Student: A tyrosine sits on a helix near the start of this target, a DUF7674 domain-containing protein from an Alphaproteobacteria bacterium. How does the antibody Fv meet it?

The target is: MIDREYFISTILSEFPEFLEFWQEHLRYWDGEVRTVGIDVSAFSSFVISEISNMSKEKRQCVFALVEKSLNYGTEDIKAAVATQFLENLLNAESAKKIKAEDFIDFLQPESRKYCEAWDNFTGIKNN

The starting design is: VH: QVQLVQSGAELKKPGASVKLSCKASGYTFYNGRDSWVKQATGQGLEWIGEIFPAVGYTYYNEKFKGRATLTADKSTSTAYMELRSLRSEDSAVYFCARYRFQEGFYIWGTGTTVTVSS VL: DIQMTQSPSSLSASVGDRVTITCKASDHILHTFAWYQQKPGQAPRLLISGDGSPATGVPSRFSGSGTGKDYTLTISSLQPEDFATYYCQQNFIYPYTFGGGTKVEIK

The two are predicted to dock like this:
Amino acid sequence: MIDREYFISTILSEFPEFLEFWQEHLRYWDGEVRTVGIDVSAFSSFVISEISNMSKEKRQCVFALVEKSLNYGTEDIKAAVATQFLENLLNAESAKKIKAEDFIDFLQPESRKYCEAWDNFTGIKNN
Amino acid sequence: QVQLVQSGAELKKPGASVKLSCKASGYTFYNGRDSWVKQATGQGLEWIGEIFPAVGYTYYNEKFKGRATLTADKSTSTAYMELRSLRSEDSAVYFCARYRFQEGFYIWGTGTTVTVSS
Amino acid sequence: DIQMTQSPSSLSASVGDRVTITCKASDHILHTFAWYQQKPGQAPRLLISGDGSPATGVPSRFSGSGTGKDYTLTISSLQPEDFATYYCQQNFIYPYTFGGGTKVEIK
């Protein structure tokens, strides 16, 4: 099972630039209980800010970890990746902070299925 | 060029401890994800544990939990594995290896032979 | 723990032969899988990673395939430098586990 510590540690290993962002996140929440969703949301904010500058390989890495987490994460990781990563990404696209072409072709099967269901529920078509 | 250079061979008595080092050279100065792997003579490969040096998180194979301790020194780009309460079955070559998500152990250290002899 | 069952444990082959080594995982590992080559006295070397592609600098005669639990390493035309021991490995979940190895020997 993929837990929060594995998810965050893998990101830190593959994206050294996330370390400073992560340390600021930890300082902000110092002394408070952080849910898994809070921590996954830190990663989605990082991706939203950086995705237009990411290489193809780095974007593939992001969405491979997301897909693995949807399939083999703990229940809290599965929920957080769906609601605090994929939905945040779709909301950022709707708000024009990122473009659909930045990420849409990198969505793997379960991620794509979730995004399509969410778009149908909200009535927003983002192909 | 990226290399993982390991410390030299160790000869120990049962009950002793050993601390092995694994120094990254080249431009792998970034945060790594370093595992340790055991290979006893005539046997296969066995994963001991992994460390994320940037945050100090460690994960251990249950077989070694309580006896193995992984640490890292970012200032010298060196990972360490300490193995305590040595037994004859701990005689093996110990490798460090750098892990990359989706790829596996894409860089291996040179190996350190540990011999535990009564 | 996910067990990796590798076969055969050894084989004899001639230069130019096609060699196939198999590895079965006890559970699905989502292509989070690797093949390594190890020569006597040396560290293992990554050959094939998750998607079945050769690692950087690995000759194209090495290829990997498989789905779910069943994975195959193929050497299309064995060369003198390919006589070694080969290991499969899952790196999907802790503890990471290796197959028992396949020693490829000259006939």

Tutor: Every structure and outcome here is computed, not measured in an assay. Numbering is sequential along each chain; binder residues carry VH or VL, and the rest are the target's. Your tyrosine, Y6, lies against VH R33 and VL Y94. Nearby, VH F101 sits among T10, E14, A64, L65 and K68, while VL loops reach N71 and Y72. Each variant is built on, and compared with, the best design so far: the template.

Student: Would VL Y94H+Y96F be considered an affinity-maturing change?

Tutor: No, it erodes predicted affinity. In CDR-L3, VL Y94 rests against Y6 and VL Y96 grazes it. With a smaller, more polar ring at one position and a hydroxyl missing at the other, the binder cannot be placed reliably. Either mutation could be responsible.

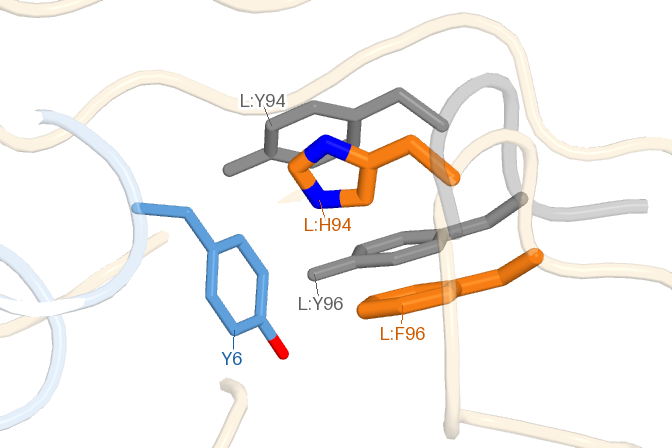
VL Y94H+Y96F beside Y6, with old side chains gray, new ones orange and target residues blue. Here and below, any dashes link polar atoms that lie close in one sampled model; some don't hold up in repeat predictions, and the text doesn't count them.

Student: What's VH N31D + VL F92M likely to do to binding?

Tutor: Likely enhance it, so this becomes the template. In CDR-H1, VH D31 exchanges faint contacts with L12, S13 and L19 for packing against P16. VL M92 keeps Y72 but loses K68, and VH Y59 gains a hydrogen bond to the E5 backbone. Neither mutation can be credited alone.

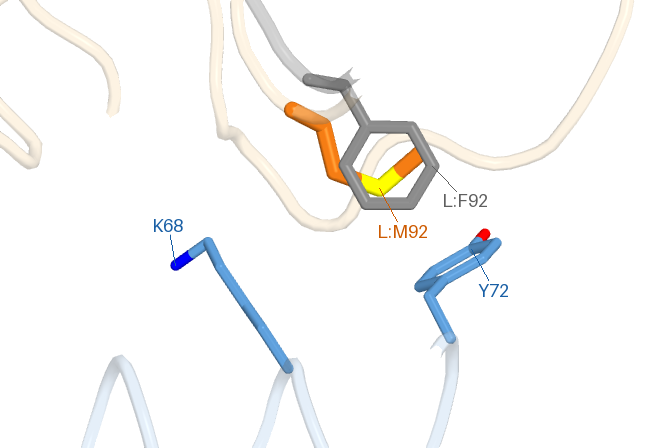
VL F92M with K68 and Y72.

Student: Predict the direction in which VH Y57N+F101N + VL Y94E shifts affinity.

Tutor: Downward; affinity likely drops sharply. VH Y57 only brushes S9 and W22, but VH F101, in CDR-H3, covers the patch around C61, A64 and L65, and VL Y94 meets Y6. Replacing these rings with polar groups plausibly strips away nonpolar packing, though the variant's placement is uncertain.

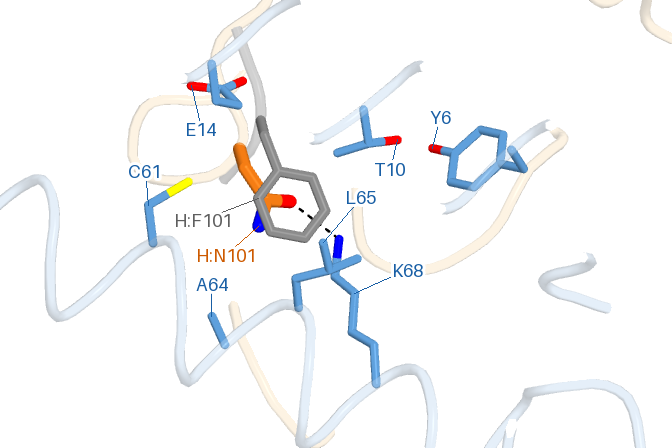
VH F101N amid T10, E14, C61, A64 and L65.

Student: Say whether VH F101L + VL T32P raises binding.

Tutor: It doesn't; predicted binding falls steeply, and no dependable complex emerges. VL T32, in CDR-L1, contacts and hydrogen-bonds to K68. Proline removes its hydroxyl and constrains the backbone, while leucine shrinks VH 101. This variant cannot separate those effects.

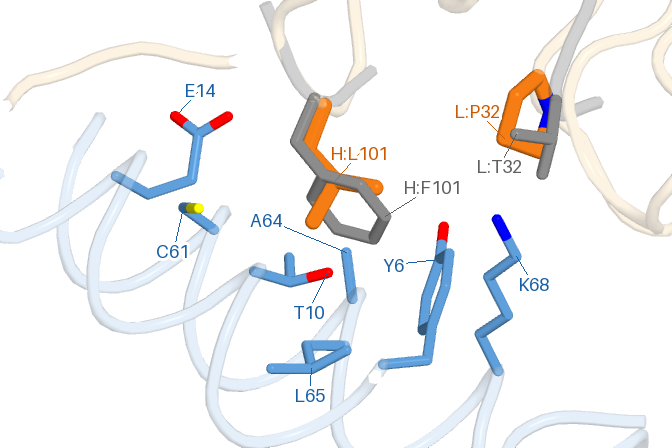
VH F101L + VL T32P with E14, L65 and K68.

Student: Does VH Y57V+F101L reduce the binder's affinity?

Tutor: No, modelled affinity increases, and both mutations enter the template. VH L101 touches less than phenylalanine but retains C61, L65 and its backbone hydrogen bond to E14. In CDR-H2, VH V57 now meets E5, and VH Y59 bonds to D3 in place of E5. Since leucine is tolerated here, VL T32P looks the likelier culprit in the previous variant.

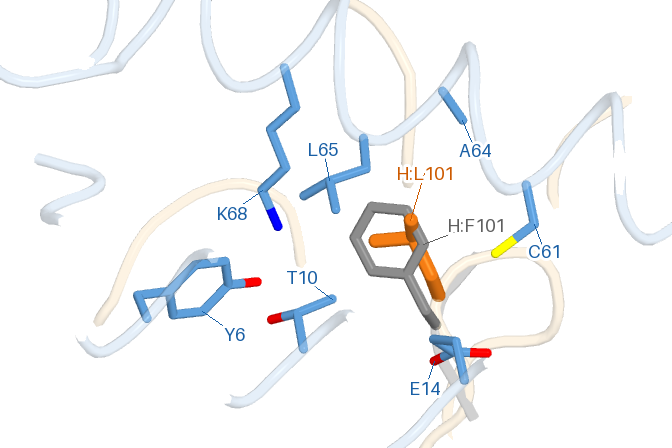
VH F101L among E14, C61, A64 and L65.

Student: Up, down, or flat: binding after VH Y59T+L101D?

Tutor: Far down, in the prediction. Threonine is probably too short to reproduce the hydrogen bonds from VH Y59 to D3 and the Y6 backbone. Aspartate would put a negative charge beside E14 and nonpolar L65. Both are inferences, as the variant has no trustworthy placement.

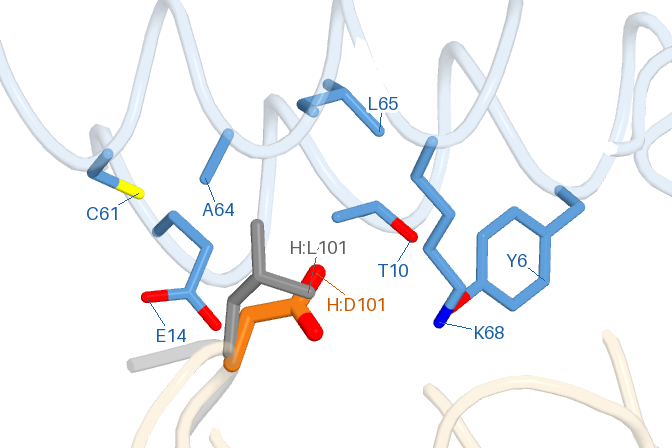
VH L101D, laid onto the template's pose, near E14, C61 and L65.

Student: Would VH L101Q + VL Y94S count as affinity-maturing?

Tutor: No, it erodes computed affinity. VH Q101 keeps leucine's contacts and adds a hydrogen bond to the C61 backbone, and VL Y96 gains one to Y6. However, VL S94 lets go of Y6, and VH Y59 loses its bond to D3. The new bonds apparently fail to repay those losses.

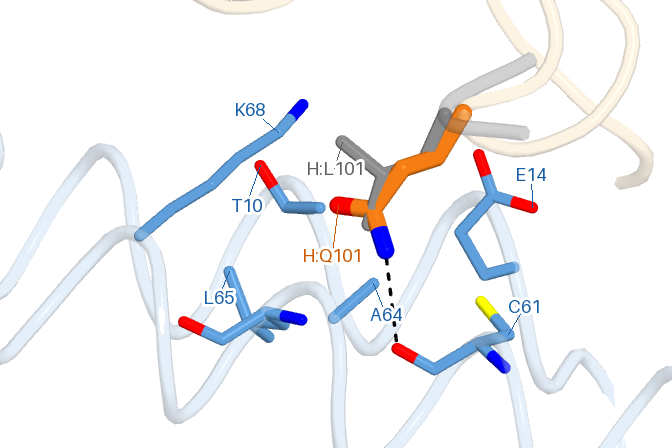
VH L101Q beside E14, C61 and L65.

Student: What's VH V57L+Y59R likely to do to binding?

Tutor: Likely diminish it greatly. In the template, VH V57 lies against E5 while VH Y59 engages D3 and Y6. Arginine might seem suited to those acidic neighbours, but it sacrifices the ring against Y6, and leucine adds bulk. The modelled complex is too uncertain to show which matters.

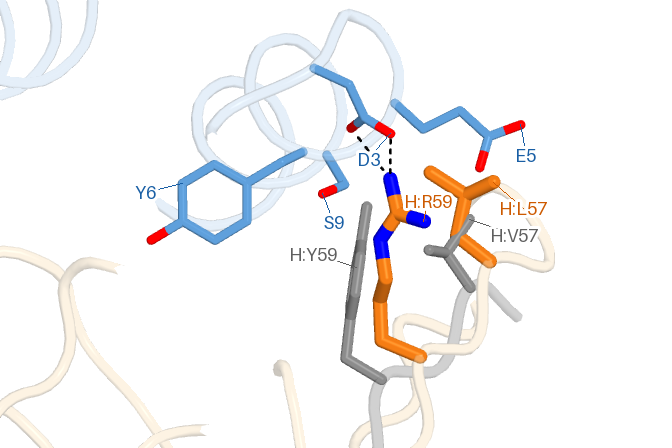
VH V57L+Y59R with D3, E5, Y6 and S9.

Student: Predict which way VH Y30W+R33Y shifts affinity.

Tutor: Downward; affinity likely drops a long way. VH Y30 only skims L12, whereas VH R33 hydrogen-bonds to Y6 and T10. I suspect the loss of arginine's reach and donor groups, but without a reliable arrangement, crowding by tryptophan remains possible.

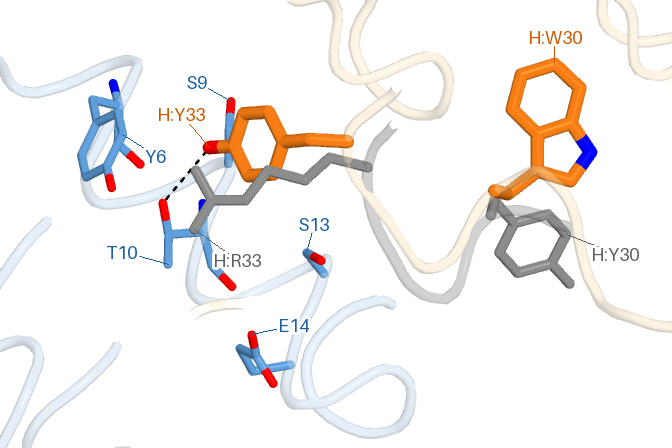
VH Y30W+R33Y near Y6, T10 and S13.

Student: Say whether VH R33I+L101Y + VL L30V raises binding.

Tutor: It doesn't; expected binding is much lower, and the binder's position becomes doubtful. Isoleucine cannot make the side-chain hydrogen bonds of VH R33, tyrosine brings a hydroxyl toward the patch around L65, and valine shortens VL L30, which touches N71. Any of these could contribute.

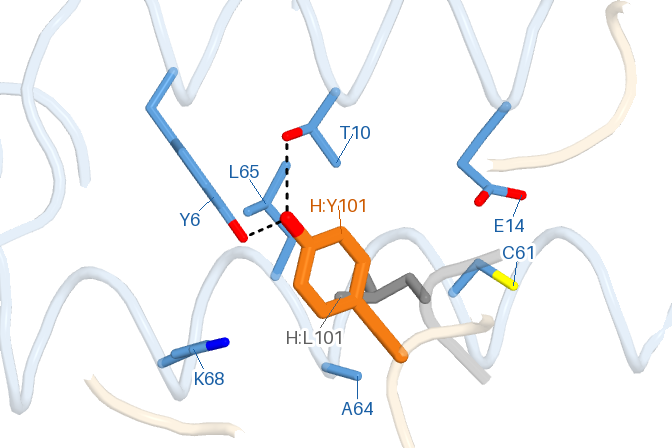
VH L101Y amid E14, C61, A64 and L65.

Student: Does VH D31K+G32D reduce affinity for the target?

Tutor: Yes, predicted affinity decreases severely. The contacts don't explain it: VH K31 turns glancing contacts into packing against P16 and a backbone hydrogen bond to S13, while VH D32 brushes S13 just as glycine does. Perhaps the loop needs glycine's flexibility.

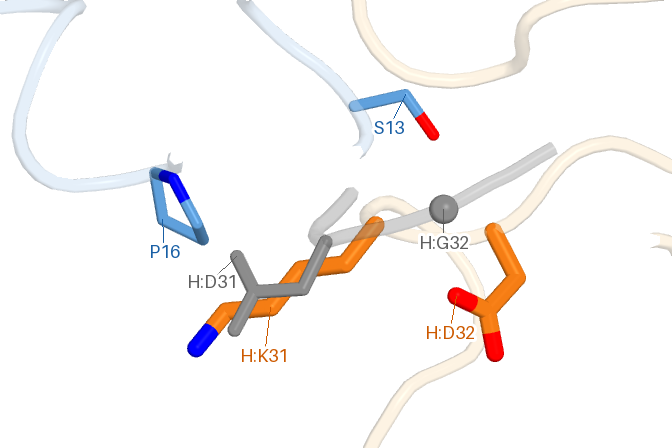
VH D31K+G32D with S13 and P16.

Student: Up, down, or flat: binding after VH Y99S?

Tutor: Up, as modelled, and the template takes this mutation. VH Y99 hardly reaches K68, and serine makes no lasting target contact. Elsewhere, VH L101 picks up T10 and VH V55 picks up L12, so the smaller side chain may help indirectly by letting the loops settle.

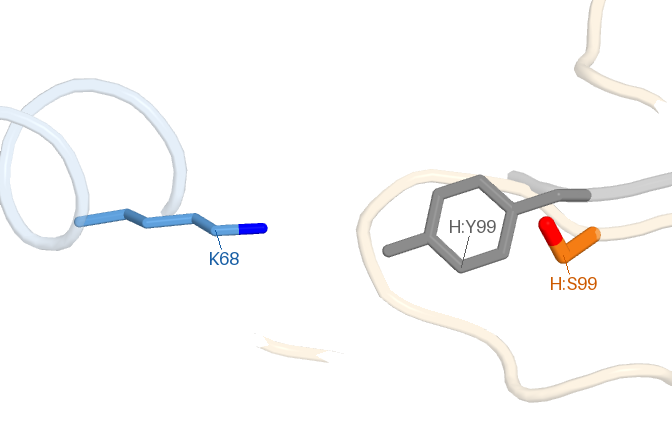
VH Y99S near K68.

Student: Would VL Y94M be considered affinity-maturing?

Tutor: No, it erodes predicted affinity. Methionine still lies against Y6, so contact alone doesn't account for the drop. This lone mutation suggests that Y6 prefers a tyrosine ring as its partner, consistent with the earlier variants carrying histidine, glutamate or serine there.

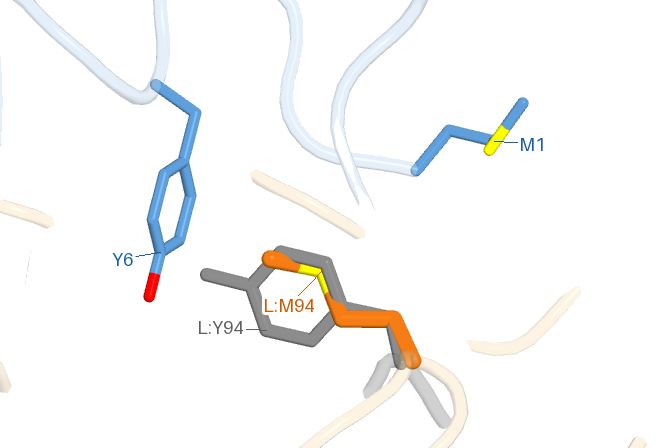
VL Y94M with M1 and Y6.

Student: What's VH D31H+G32R+L101I likely to do to binding?

Tutor: Likely diminish it a great deal. Yet VH H31 gains packing against S13 and P16, VH R32 forms a salt bridge with E14, and VH I101 keeps leucine's contacts. VH V55 loses L12, which hardly explains so large a fall. Replacing VH G32 again accompanies a steep loss, though its effect is not isolated.

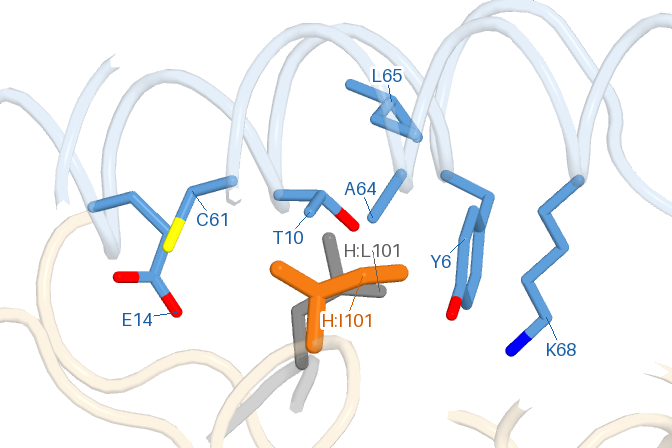
VH L101I among T10, E14, C61, A64 and L65.

Student: Predict the direction in which VH V55N+Q102L + VL H31D shifts affinity.

Tutor: Upward; affinity likely rises, making this the template. VH N55 keeps valine's contacts with S9 and L12 and adds a hydrogen bond to S9. VH L102 spreads from A64 to Q60 and C61, plausibly extending the nonpolar patch beside VH L101. VL D31 just grazes Q108, where histidine has no persistent contact. Their individual shares are unknown.

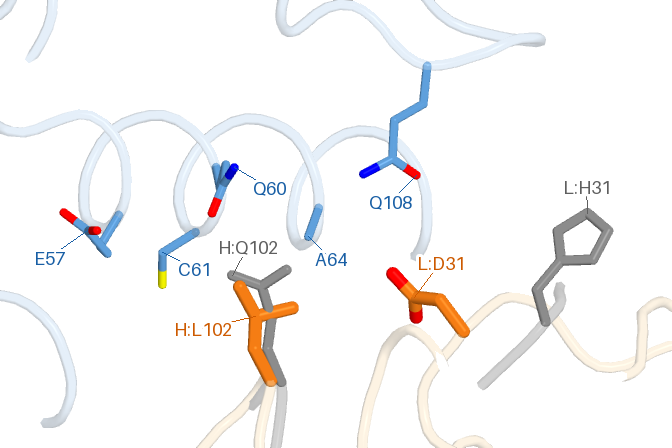
VH Q102L + VL H31D with Q60, C61, A64 and Q108.

Student: Which design is best overall?

Tutor: That last one, predicted to be far better than the start, with a confidently modelled interface. It carries VH N31D+V55N+Y57V+Y99S+F101L+Q102L and VL H31D+F92M.

Its sequence is: VH: QVQLVQSGAELKKPGASVKLSCKASGYTFYDGRDSWVKQATGQGLEWIGEIFPANGVTYYNEKFKGRATLTADKSTSTAYMELRSLRSEDSAVYFCARSRLLEGFYIWGTGTTVTVSS VL: DIQMTQSPSSLSASVGDRVTITCKASDHILDTFAWYQQKPGQAPRLLISGDGSPATGVPSRFSGSGTGKDYTLTISSLQPEDFATYYCQQNMIYPYTFGGGTKVEIK

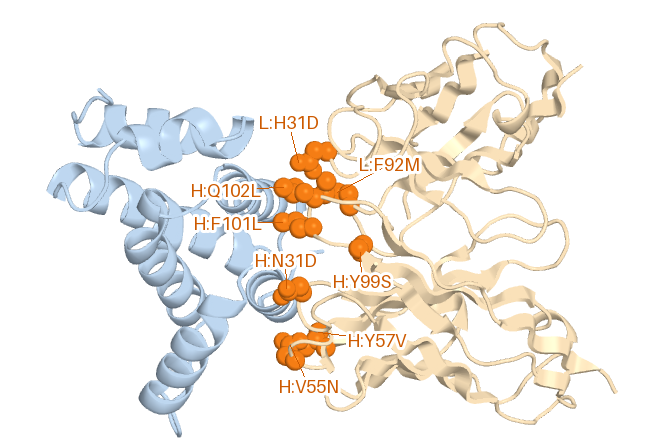
The final complex, with the target pale blue, the binder pale orange and side chains that differ from the start as orange spheres.

Student: So what does this target want from a binder?

Tutor: The predictions favor surrounding Y6 with aromatic side chains at VH F52, VH Y59 and VL Y94, while VH R33 hydrogen-bonds to Y6 and T10. Around C61, A64 and L65, they favor nonpolar packing from leucines at VH 101 and VH 102, with E14 held by the VH 101 backbone and a salt bridge from VH R100. Serine is preferred to tyrosine at VH 99. At the edges, the best design uses polar VH N55 against S9, compact VH V57 against E5, and nonpolar VL L30, VL M92 and VL I93 against Y72.

They disfavor replacing VL Y94. Less certainly, because those mutations come in combinations, they also disfavor losing VH G32, VH R33 or VH Y59, putting a polar or charged side chain at VH 101, and introducing proline at VL 32. An extra hydrogen bond or salt bridge does not by itself promise better predicted binding.